# Antibody variants against Sphingomonas peptidase S24

The binder, an antibody Fv, covers a surface of Sphingomonas peptidase S24 made of helices and their adjoining loops, where arginine and lysine side chains lie among nonpolar ones. Every structure and every change in binding described here is a prediction, not a measurement.

Target sequence: MKTSVAATPDQVRETLRSLAKENRVPLAPLSRMVGRPSDYLSRFVRGERGDGLKANEQDLLAKFFRVDPRLFGARQEREP

Starting design: VH: EVQLVESGGGLVKPGGSLRLSCAASGFTFKDAVMHWVRQTPEKRLEWVATILAGGGSTYFPDSVKGRFTISRDNAKNSLYLQMNSLRAEDTAVYYCAREGFGLYEGDKGGMNVWGQGTTVTVSS VL: DIVMTQTPLSLSVTPGQPASISCKSSQRLVDSDGFNALNWYLQKPGQSPQLLIYYASNRASGVPDRFSGSGSGTDFTLKISRVEAEDVGVYYCMQGLGAYYTFGGGTKVEIK

Predicted complex (target, then binder):
């Protein structure tokens, strides 16, 4: 049985957690970079919100980490 | 070279208005969190405004909330501070500053680029 | 508001000797990721402030290794291992927890 190619919110949480930890990047300035309050991404990673990241947030995080935005929940490839 | 240049300072009477500008160059302005910080004649540094990337959320201390607004024009790489209902205690040198943030180059925090400042004097 | 208290207010140092500046905050500056949101700036005479240390202990680009920051929670220290003439100026700490920022009152460093 084939599955959708879009990353789930839980997969995105793990991706963000892993990338931030490996690169020693605080989540507060990343939250501000995507135009959100400082605790936005830490609350997302802790599962305090059920929804995924917005499209602009996926693109900005992908650009910052130099990875494919589909890792952050994009449904199709967008330039990092 | 990363650069910020403030302008628009001057002498204004209490109750007046003034608009400051900050021209940015050498970085992707639209992706940066930007601040205004002022330095009083007593040399205290006071944060007065922040605008997040994308032009969304803004933040102000109570001392200027409701009197100051911060805005950006990403197409012109420009940051603005509109100051209304000015008071003597608003007299200061006003700096624009960029929040540092970069994975592979640059700083991952702090206000890592500052302009040279523009002077605002509020006096009768 | 988070209040930042710096000590001493001024410091006169013989060239080549160490210097230490304290910054205390009225509440903890540790964010949910375990990072201390405390920065240090130097304003040399006639210049704009420049970033020295971010997140308590990280030197900013171009800052000499004689500068170091330490501390956590509410108590932070900036150390200069050997003060040079170019280190003269006013040092400020700043908390950056959340979207509200406050500076300490400054510490003036002079050469004796």
């Amino acid at each position: 049985m084939k599955t959708s190619v879009a990353a789930t919110p839980d997969q995105v949480r793990e991706t963000l957690r892993s990338l931030a930890k490996e690169n020693r990047v605080p989540l507060a300035p990343l939250s501000r970079m995507v135009g959100r309050p400082s605790d936005y991404l830490s609350r997302f990673v802790r599962g305090e919100r059920g929804d995924g990241l917005k499209a602009n947030e996926q693109d900005l995080l992908a650009k910052f980490f130099r990875v494919d935005p589909r890792l952050f929940g994009a449904r199709q490839e967008r330039e990092p | 070279e990363v650069q910020l240049v403030e302008s628009g300072g001057g002498l204004v009477k209490p109750g007046g208005s003034l608009r400051l500008s900050c021209a940015a160059s050498g970085f992707t302005f639209k992706d940066a969190v930007m601040h205004w910080v002022r330095q009083t004649p007593e040399k205290r540094l006071e944060w007065v405004a922040t605008i997040l990337a994308g032009g969304g959320s803004t933040y102000f201390p109570d001392s200027v909330k409701g009197r100051f607004t911060i805005s950006r024009d990403n197409a012109k790489n420009s940051l603005y501070l509109q100051m209304n209902s000015l008071r003597a205690e608003d007299t200061a040198v006003y700096y624009c500053a960029r929040e540092g943030f970069g994975l592979y180059e640059g700083d991952k925090g702090g206000m890592n680029v500052w302009g040279q400042g523009t002077t605002v004097t509020v006096s009768s | 508001d988070i209040v930042m208290t710096q000590t001493p207010l001024s410091l006169s140092v013989t060239p080549g000797q160490p210097a230490s500046i304290s910054c205390k905050s009225s509440q903890r500056l540790v964010d949910s990721d375990g990072f201390n949101a405390l920065n240090w700036y130097l304003q040399k005479p006639g210049q704009s402030p420049q970033l020295l240390i971010y997140y308590a202990s990280n030197r900013a680009s171009g800052v000499p290794d004689r500068f170091s920051g330490s501390g956590s929670g509410t108590d932070f220290t900036l150390k200069i291992s050997r003060v040079e003439a170019e280190d003269v100026g006013v040092y400020y700490c700043m908390q950056g927890l959340g979207a509200y920022y406050t500076f300490g009152g400054g510490t003036k460093v002079e050469i004796k």

Binder residues are labelled heavy or light and numbered sequentially along each chain. At the start, the heavy chain meets target Arg32, Met33 and the stretch from Lys63 to Arg66, among others. The light chain reaches target Pro26, Leu27, Ser38, Ser42 and Arg46. Each trial is built on and compared with the working design, the best variant so far.

## Trial 1

What does heavy p.Phe29Ile / heavy p.Leu52Arg / light p.Phe35Tyr do?

Result: The variant ranks far lower, and the starting design stays. Beforehand, heavy Leu52 in CDR-H2 rests against target Arg32, Gly35 and Arg36, light Phe35 meets target Pro26, and heavy Phe29 makes no lasting contact. The variant cannot be placed reliably. An arginine beside the target's arginines may be repelled, but that mutation is not tested alone.

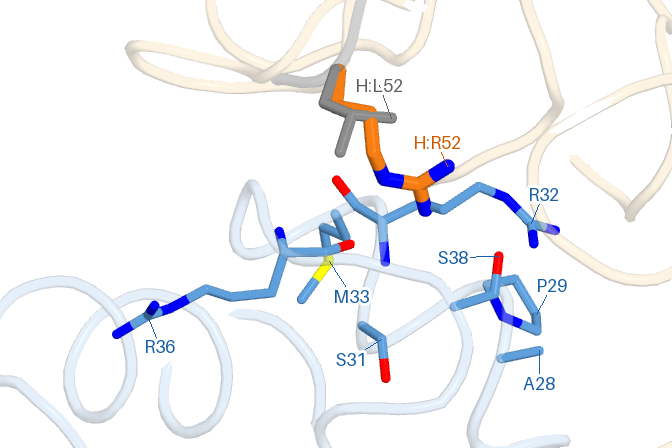
Heavy p.Leu52Arg is overlaid on the earlier pose near target Arg32 and Arg36, with the old side chain gray, the new one orange and target residues blue. In every panel, a dashed line is a polar contact in that particular model; the discussion ignores those that don't recur across predictions.

## Trial 2

How does heavy p.Leu52Tyr / heavy p.Tyr104Ser / light p.Gly98Tyr fare?

Result: It is far inferior by the score and is dropped. In the working design, heavy Tyr104 lies against target Arg66, and the backbone of light Gly98 hydrogen-bonds to target Ser38. No dependable pose emerges, so crowding by the new tyrosines and loss of the old ring are only possible causes.

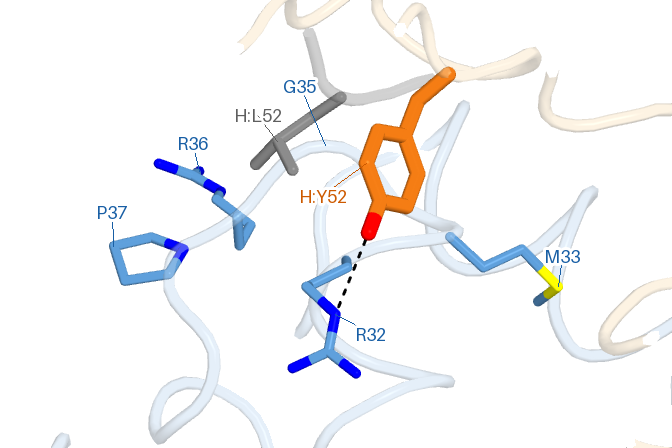
Heavy p.Leu52Tyr is shown with target Arg32, Gly35 and Arg36.

## Trial 3

What follows from light p.Asp31Phe in CDR-L1?

Result: The modelled interaction gets stronger, and the mutation is kept. The aspartate only grazes target Ala28, whereas the phenylalanine sits against target Pro26, Ala28 and Pro29. An aromatic ring probably suits these nonpolar side chains better than a carboxylate, which prefers water. The gain comes despite losses elsewhere, including the salt bridge from heavy Glu99 to target Arg32 and the hydrogen bond from light Ser32 to target Ser42.

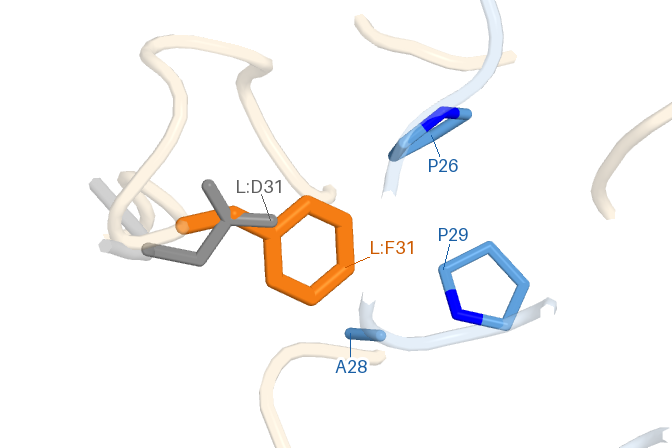
Light p.Asp31Phe is shown with target Pro26, Ala28 and Pro29.

## Trial 4

What happens with heavy p.Lys108Phe / light p.Leu97Lys / light p.Ala99Asn?

Result: The variant ranks far higher and becomes the working design. In CDR-H3, heavy Lys108 meets only target Phe64, while the phenylalanine also covers target Val25, Pro29 and Leu30, taking these over from heavy Phe101. In CDR-L3, light Asn99 replaces a faint touch on target Ser38 with hydrogen bonds to its backbone and side chain. Light position 97 loses a marginal contact with target Arg32, and heavy Glu99 regains its salt bridge. Both the nonpolar burial and the hydrogen bonds may contribute.

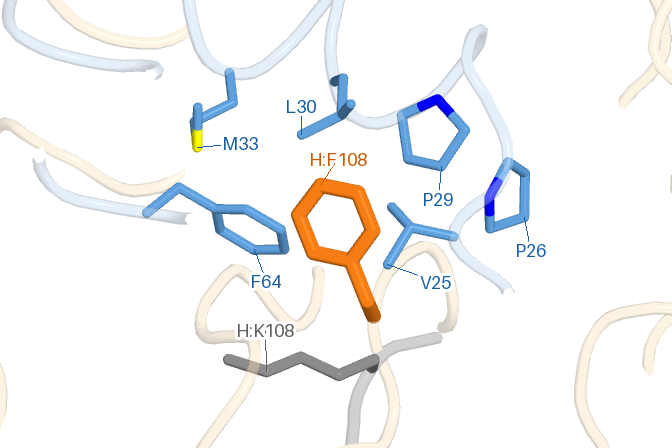
Heavy p.Lys108Phe is shown with target Val25, Pro29, Leu30 and Phe64.

## Trial 5

Where does heavy p.Asp31Trp / heavy p.Leu52Phe / heavy p.Ala53Tyr rank?

Result: It ranks much lower and is set aside. The mutations replace an aspartate paired with target Lys63, the leucine beside target Arg32 and an alanine against target Met33. Three aromatic rings may be too bulky here, though there is no trustworthy pose to confirm it.

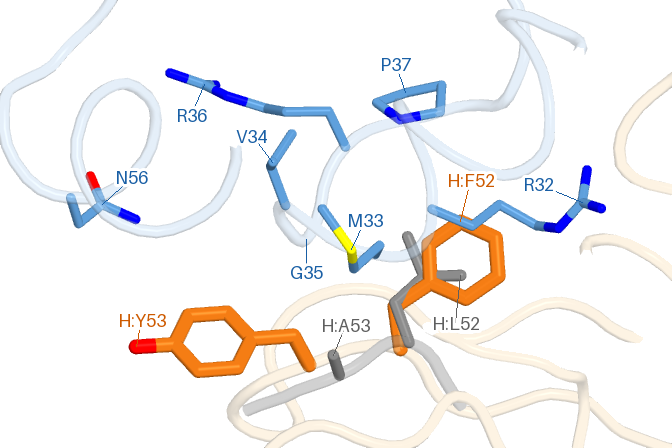
Heavy p.Leu52Phe / heavy p.Ala53Tyr is overlaid on the earlier pose near target Arg32, Met33 and Arg36.

## Trial 6

What is the effect of light p.Lys97Leu?

Result: The ranking is about the same, and the lysine stays. It has no stable target contact, and the restored leucine only brushes target Ser38. This suggests that the gain in trial 4 comes from one or both of the other mutations.

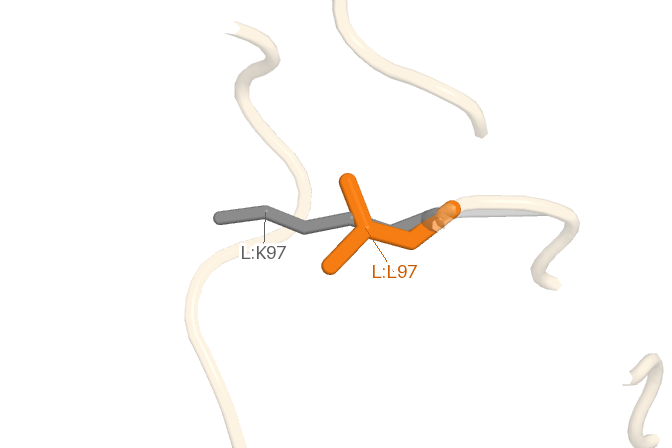
Light p.Lys97Leu is shown with no target residue close enough to draw.

## Trial 7

How does heavy p.Leu103Ile / heavy p.Gly109Arg / light p.Phe35Tyr compare?

Result: The modelled interaction gets much weaker, so none is kept. Heavy Ile103 retains the leucine's contacts with target Asn23 and Phe64 and adds Phe65. Heavy Gly109 skims target Pro29 and Arg32, but the arginine finds no steady partner. Light Phe35 spans target Arg24, Val25 and Pro26, while the tyrosine keeps only Pro26. Reduced packing or a poorly accommodated arginine could be responsible.

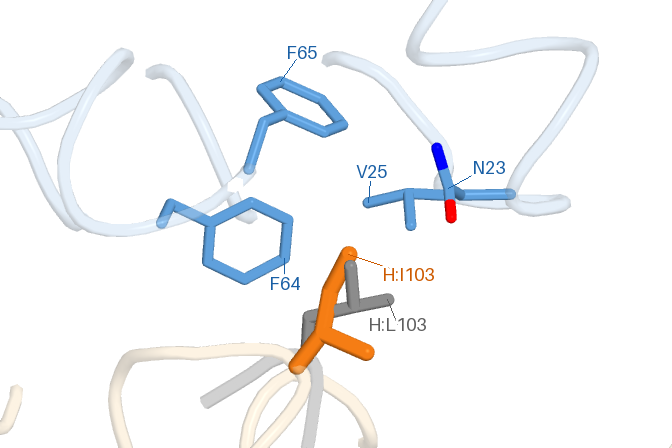
Heavy p.Leu103Ile is shown with target Asn23, Phe64 and Phe65.

## Trial 8

What comes of heavy p.Val33Ile / heavy p.Tyr59Ala?

Result: The pair is expected to hurt considerably and is discarded. Heavy position 33 meets target Arg32 with either side chain, and heavy position 59 loses a glancing contact with target Pro37. Nearby, heavy Leu52 parts from target Arg36 and heavy Ala53 from target Met33. The extra methyl group or the missing ring may shift CDR-H2.

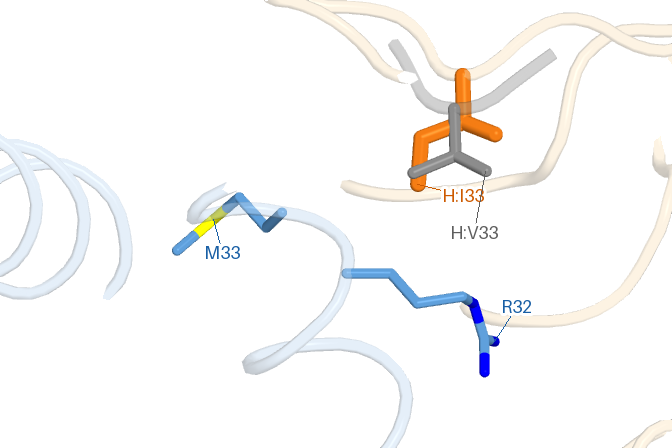
Heavy p.Val33Ile is shown with target Arg32 and Met33.

## Trial 9

What does heavy p.Tyr59Leu / light p.Gly98Trp do?

Result: The variant is far inferior by the score, and the working design stands. The original tyrosine just reaches target Pro37, and the glycine backbone bonds to target Ser38. The new complex is too uncertain to read. As in trial 2, a large ring replaces light Gly98 and may not fit, but neither trial isolates it.

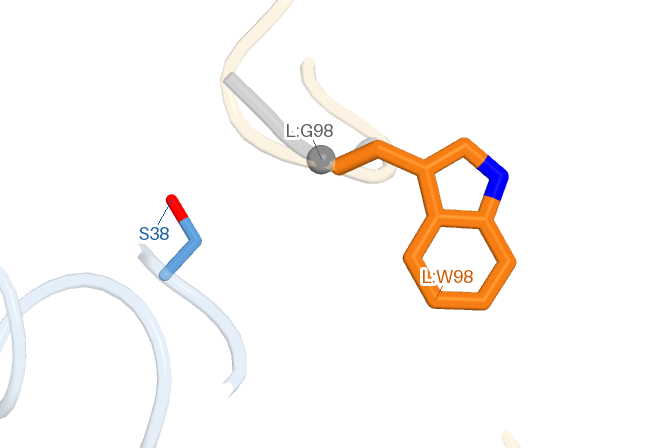
Light p.Gly98Trp is overlaid on the earlier pose near target Ser38.

## Trial 10

How does heavy p.Asp31Arg / heavy p.Gly102Ser fare?

Result: It is superior by the score, and both mutations join the working design. In CDR-H1, heavy Asp31 forms a salt bridge with target Lys63, whereas the arginine lies against that lysine with like charges close together. Heavy position 102 only grazes target Phe64, before and after. The added packing may help, but the contacts do not readily explain the gain.

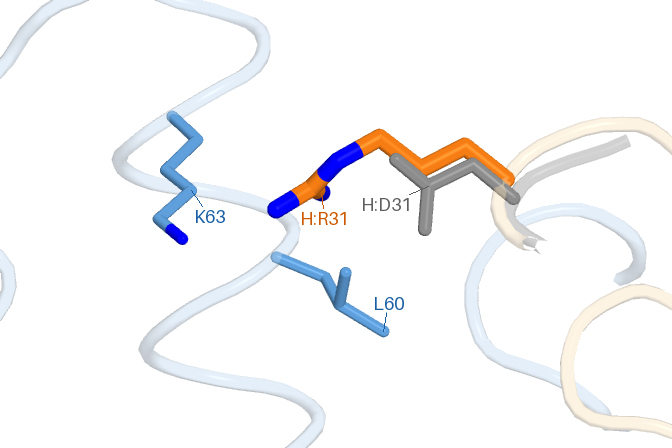
Heavy p.Asp31Arg is shown with target Leu60 and Lys63.

## Trial 11

What happens with heavy p.Leu52Lys / light p.Phe35Val?

Result: The pair ranks far lower and is dropped. It alters the leucine against target Arg32, Gly35 and Arg36 and the ring across target Arg24, Val25 and Pro26. With no reliable pose, repulsion of the lysine and the shorter reach of valine remain inferences.

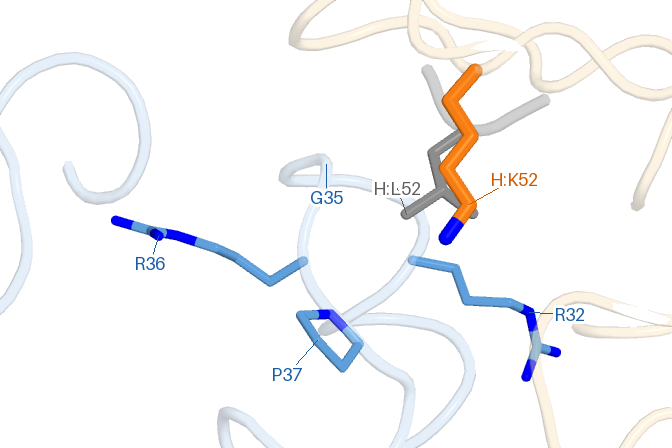
Heavy p.Leu52Lys is shown with target Arg32, Gly35 and Arg36.

## Trial 12

What follows from light p.Asn99Asp?

Result: The modelled interaction is essentially unchanged, so asparagine remains. Aspartate keeps the hydrogen bonds to the backbone and side chain of target Ser38, and leans on that serine instead of target Pro37. Hydrogen bonding seems to matter more here than charge.

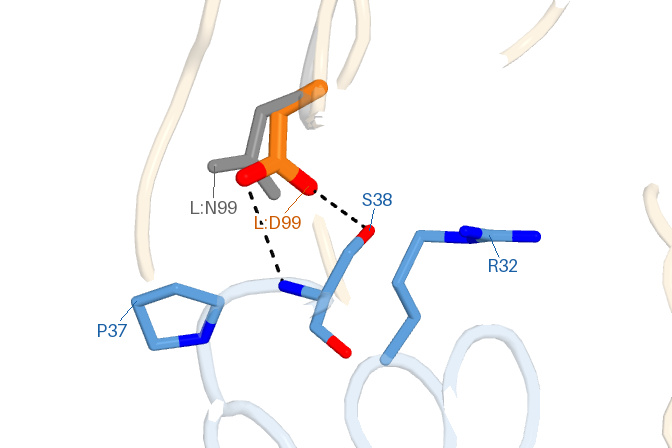
Light p.Asn99Asp is shown with target Arg32, Pro37 and Ser38.

## Trial 13

Where does heavy p.Arg31Phe / heavy p.Leu103Ile / heavy p.Tyr104Pro rank?

Result: It ranks far lower and is not carried forward. Heavy Phe31 keeps contact with target Lys63, without the like charge, and adds Leu60. Heavy Ile103 still meets target Asn23 and Phe64. Heavy Pro104, however, loses the tyrosine's contact with target Arg66. Proline also restricts the backbone, making it a plausible but unproven cause.

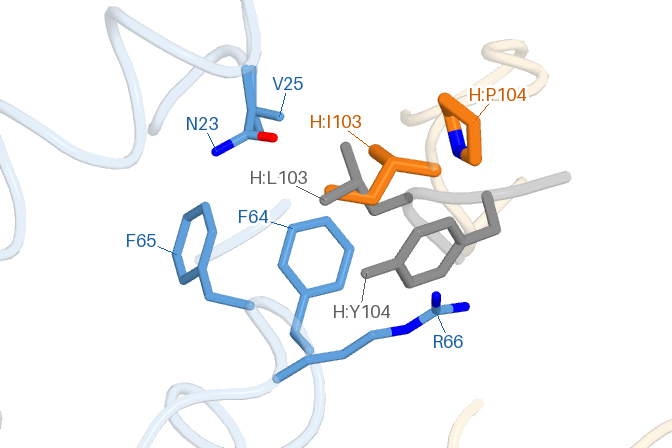
Heavy p.Leu103Ile / heavy p.Tyr104Pro is shown with target Asn23, Phe64 and Arg66.

## Trial 14

What does light p.Lys97Leu do in the present working design?

Result: The variant is about level by the score, and lysine is retained. Neither side chain holds a contact with the target, which agrees with trial 6 in suggesting a peripheral position.

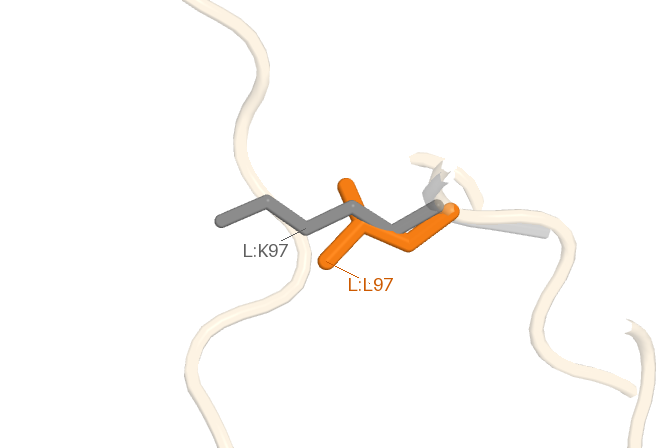
Light p.Lys97Leu appears with no target residue near enough to draw.

## Trial 15

What is the effect of light p.Gly98Thr?

Result: It is expected neither to help nor to hurt, and glycine stays. The backbone hydrogen bond to target Ser38 gives way to a faint touch. That bond therefore looks dispensable, and any difficulty with tyrosine or tryptophan here more likely reflects size than a strict need for glycine.

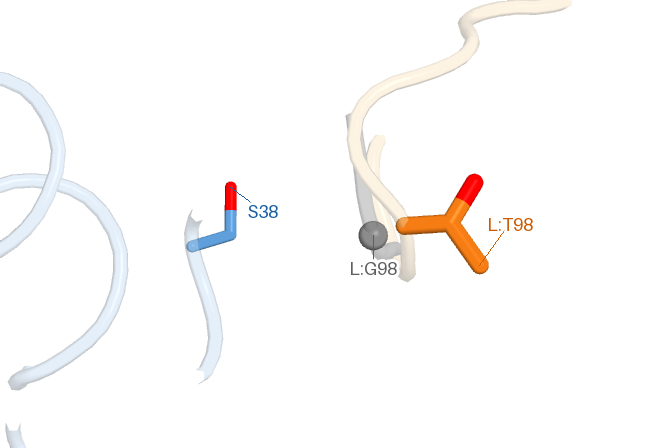
Light p.Gly98Thr is shown with target Ser38.

## Trial 16

How does heavy p.Val33Ile / heavy p.Phe101Tyr compare?

Result: The pair is inferior by the score and is set aside. Heavy Ile33 keeps the contact with target Arg32. Heavy Phe101 brushes target Met33 and Phe64, the tyrosine only Phe64. As in trial 8, heavy Leu52 loses target Arg36, which hints that the isoleucine common to both trials displaces it.

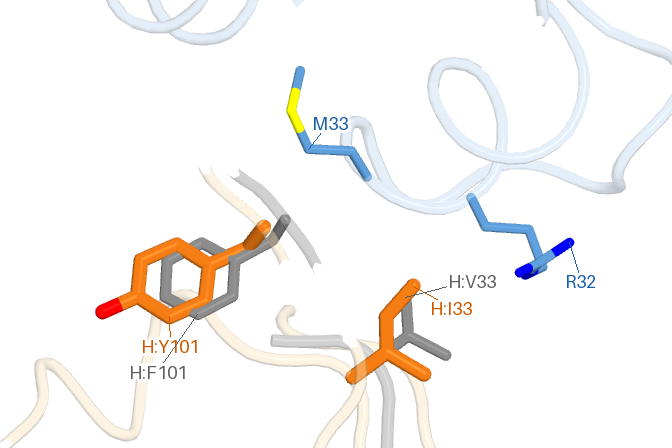
Heavy p.Val33Ile / heavy p.Phe101Tyr is shown with target Arg32 and Met33.

## Trial 17

What comes of light p.Asn99Leu?

Result: The modelled interaction gets weaker, and asparagine is kept. Leucine still touches target Pro37 and adds Arg32, but its side chain cannot hydrogen-bond to target Ser38. Since aspartate preserves both those bonds and the ranking, their loss is the likely cost.

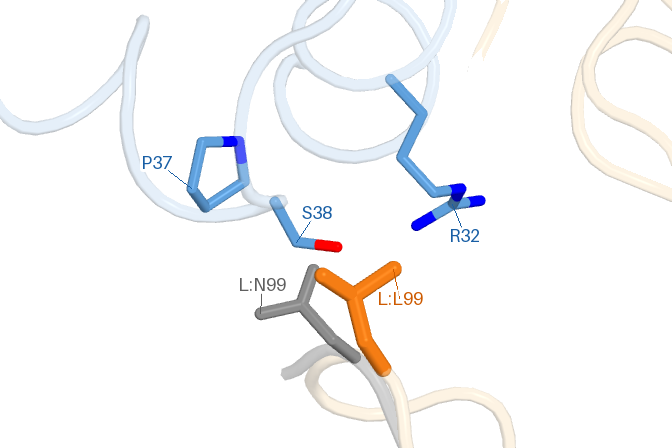
Light p.Asn99Leu is shown with target Arg32, Pro37 and Ser38.

## Trial 18

What happens with heavy p.Glu99Arg / heavy p.Leu103Val / light p.Ser32Thr?

Result: Together they are expected to hurt greatly, and none is adopted. In the working design, heavy Glu99 pairs with target Arg32, heavy Leu103 meets target Asn23 and Phe64, and light Ser32 hydrogen-bonds to target Arg46. The variant has no credible pose. Reversing the charge opposite target Arg32 may be to blame, though the other mutations could contribute.

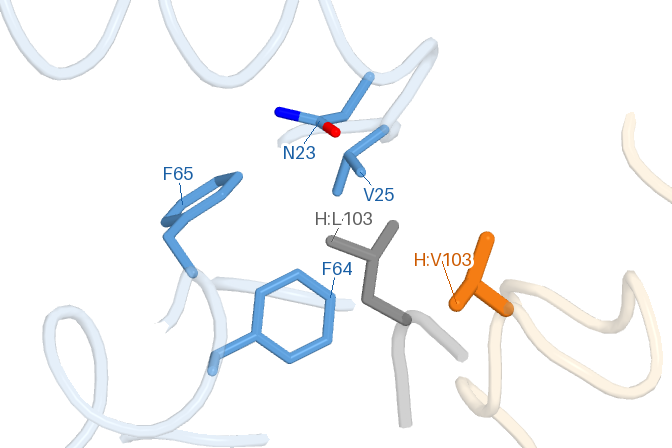
Heavy p.Leu103Val is overlaid on the earlier pose near target Asn23 and Phe64.

## Which design ranks highest?

The variant from trial 10 is the best overall and ranks far higher than the start. It carries heavy p.Asp31Arg / heavy p.Gly102Ser / heavy p.Lys108Phe / light p.Asp31Phe / light p.Leu97Lys / light p.Ala99Asn.

Final design: VH: EVQLVESGGGLVKPGGSLRLSCAASGFTFKRAVMHWVRQTPEKRLEWVATILAGGGSTYFPDSVKGRFTISRDNAKNSLYLQMNSLRAEDTAVYYCAREGFSLYEGDFGGMNVWGQGTTVTVSS VL: DIVMTQTPLSLSVTPGQPASISCKSSQRLVFSDGFNALNWYLQKPGQSPQLLIYYASNRASGVPDRFSGSGSGTDFTLKISRVEAEDVGVYYCMQGKGNYYTFGGGTKVEIK

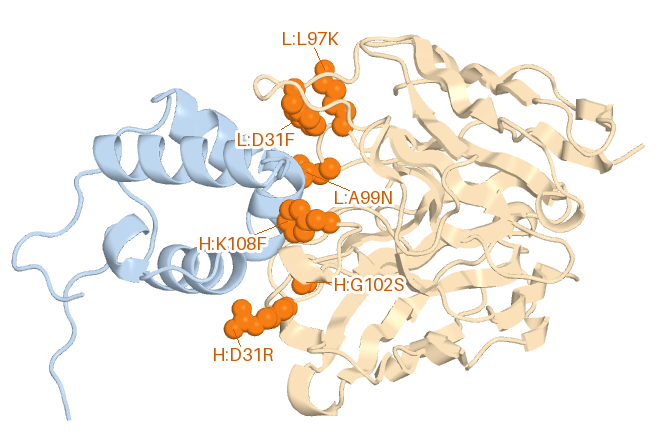
The whole final complex shows the target in pale blue and the binder in pale orange, with side chains that differ from the start as orange spheres.

## What does this target want from a binder?

The predictions favor aromatic cover for the nonpolar patch formed by target Val25, Pro26, Ala28, Pro29, Leu30 and Phe64. Light Phe31, Phe35 and Tyr55 and heavy Phe108 supply it, although only light Phe31 is tested alone. They also favor a short hydrogen-bonding side chain, asparagine or aspartate, at light position 99 opposite target Ser38.

Around target Arg32, the favored design keeps compact nonpolar residues at heavy Val33, Leu52 and Ala53 and an acid at heavy Glu99. It also retains heavy Leu103 against target Phe64, heavy Tyr104 against target Arg66, and hydrogen bonds from light Ser32 and Asp33 to target Arg46 and the Leu27 backbone, respectively. A salt bridge to target Lys63 appears unnecessary, light position 97 accepts lysine or leucine, and light position 98 tolerates threonine.

The predictions disfavor leucine at light position 99. On the less certain evidence of combined mutations, they also argue against positive or aromatic residues at heavy position 52, isoleucine at heavy position 33, large rings at light position 98, charge reversal at heavy Glu99, and replacing heavy Leu103, heavy Tyr104 or light Phe35.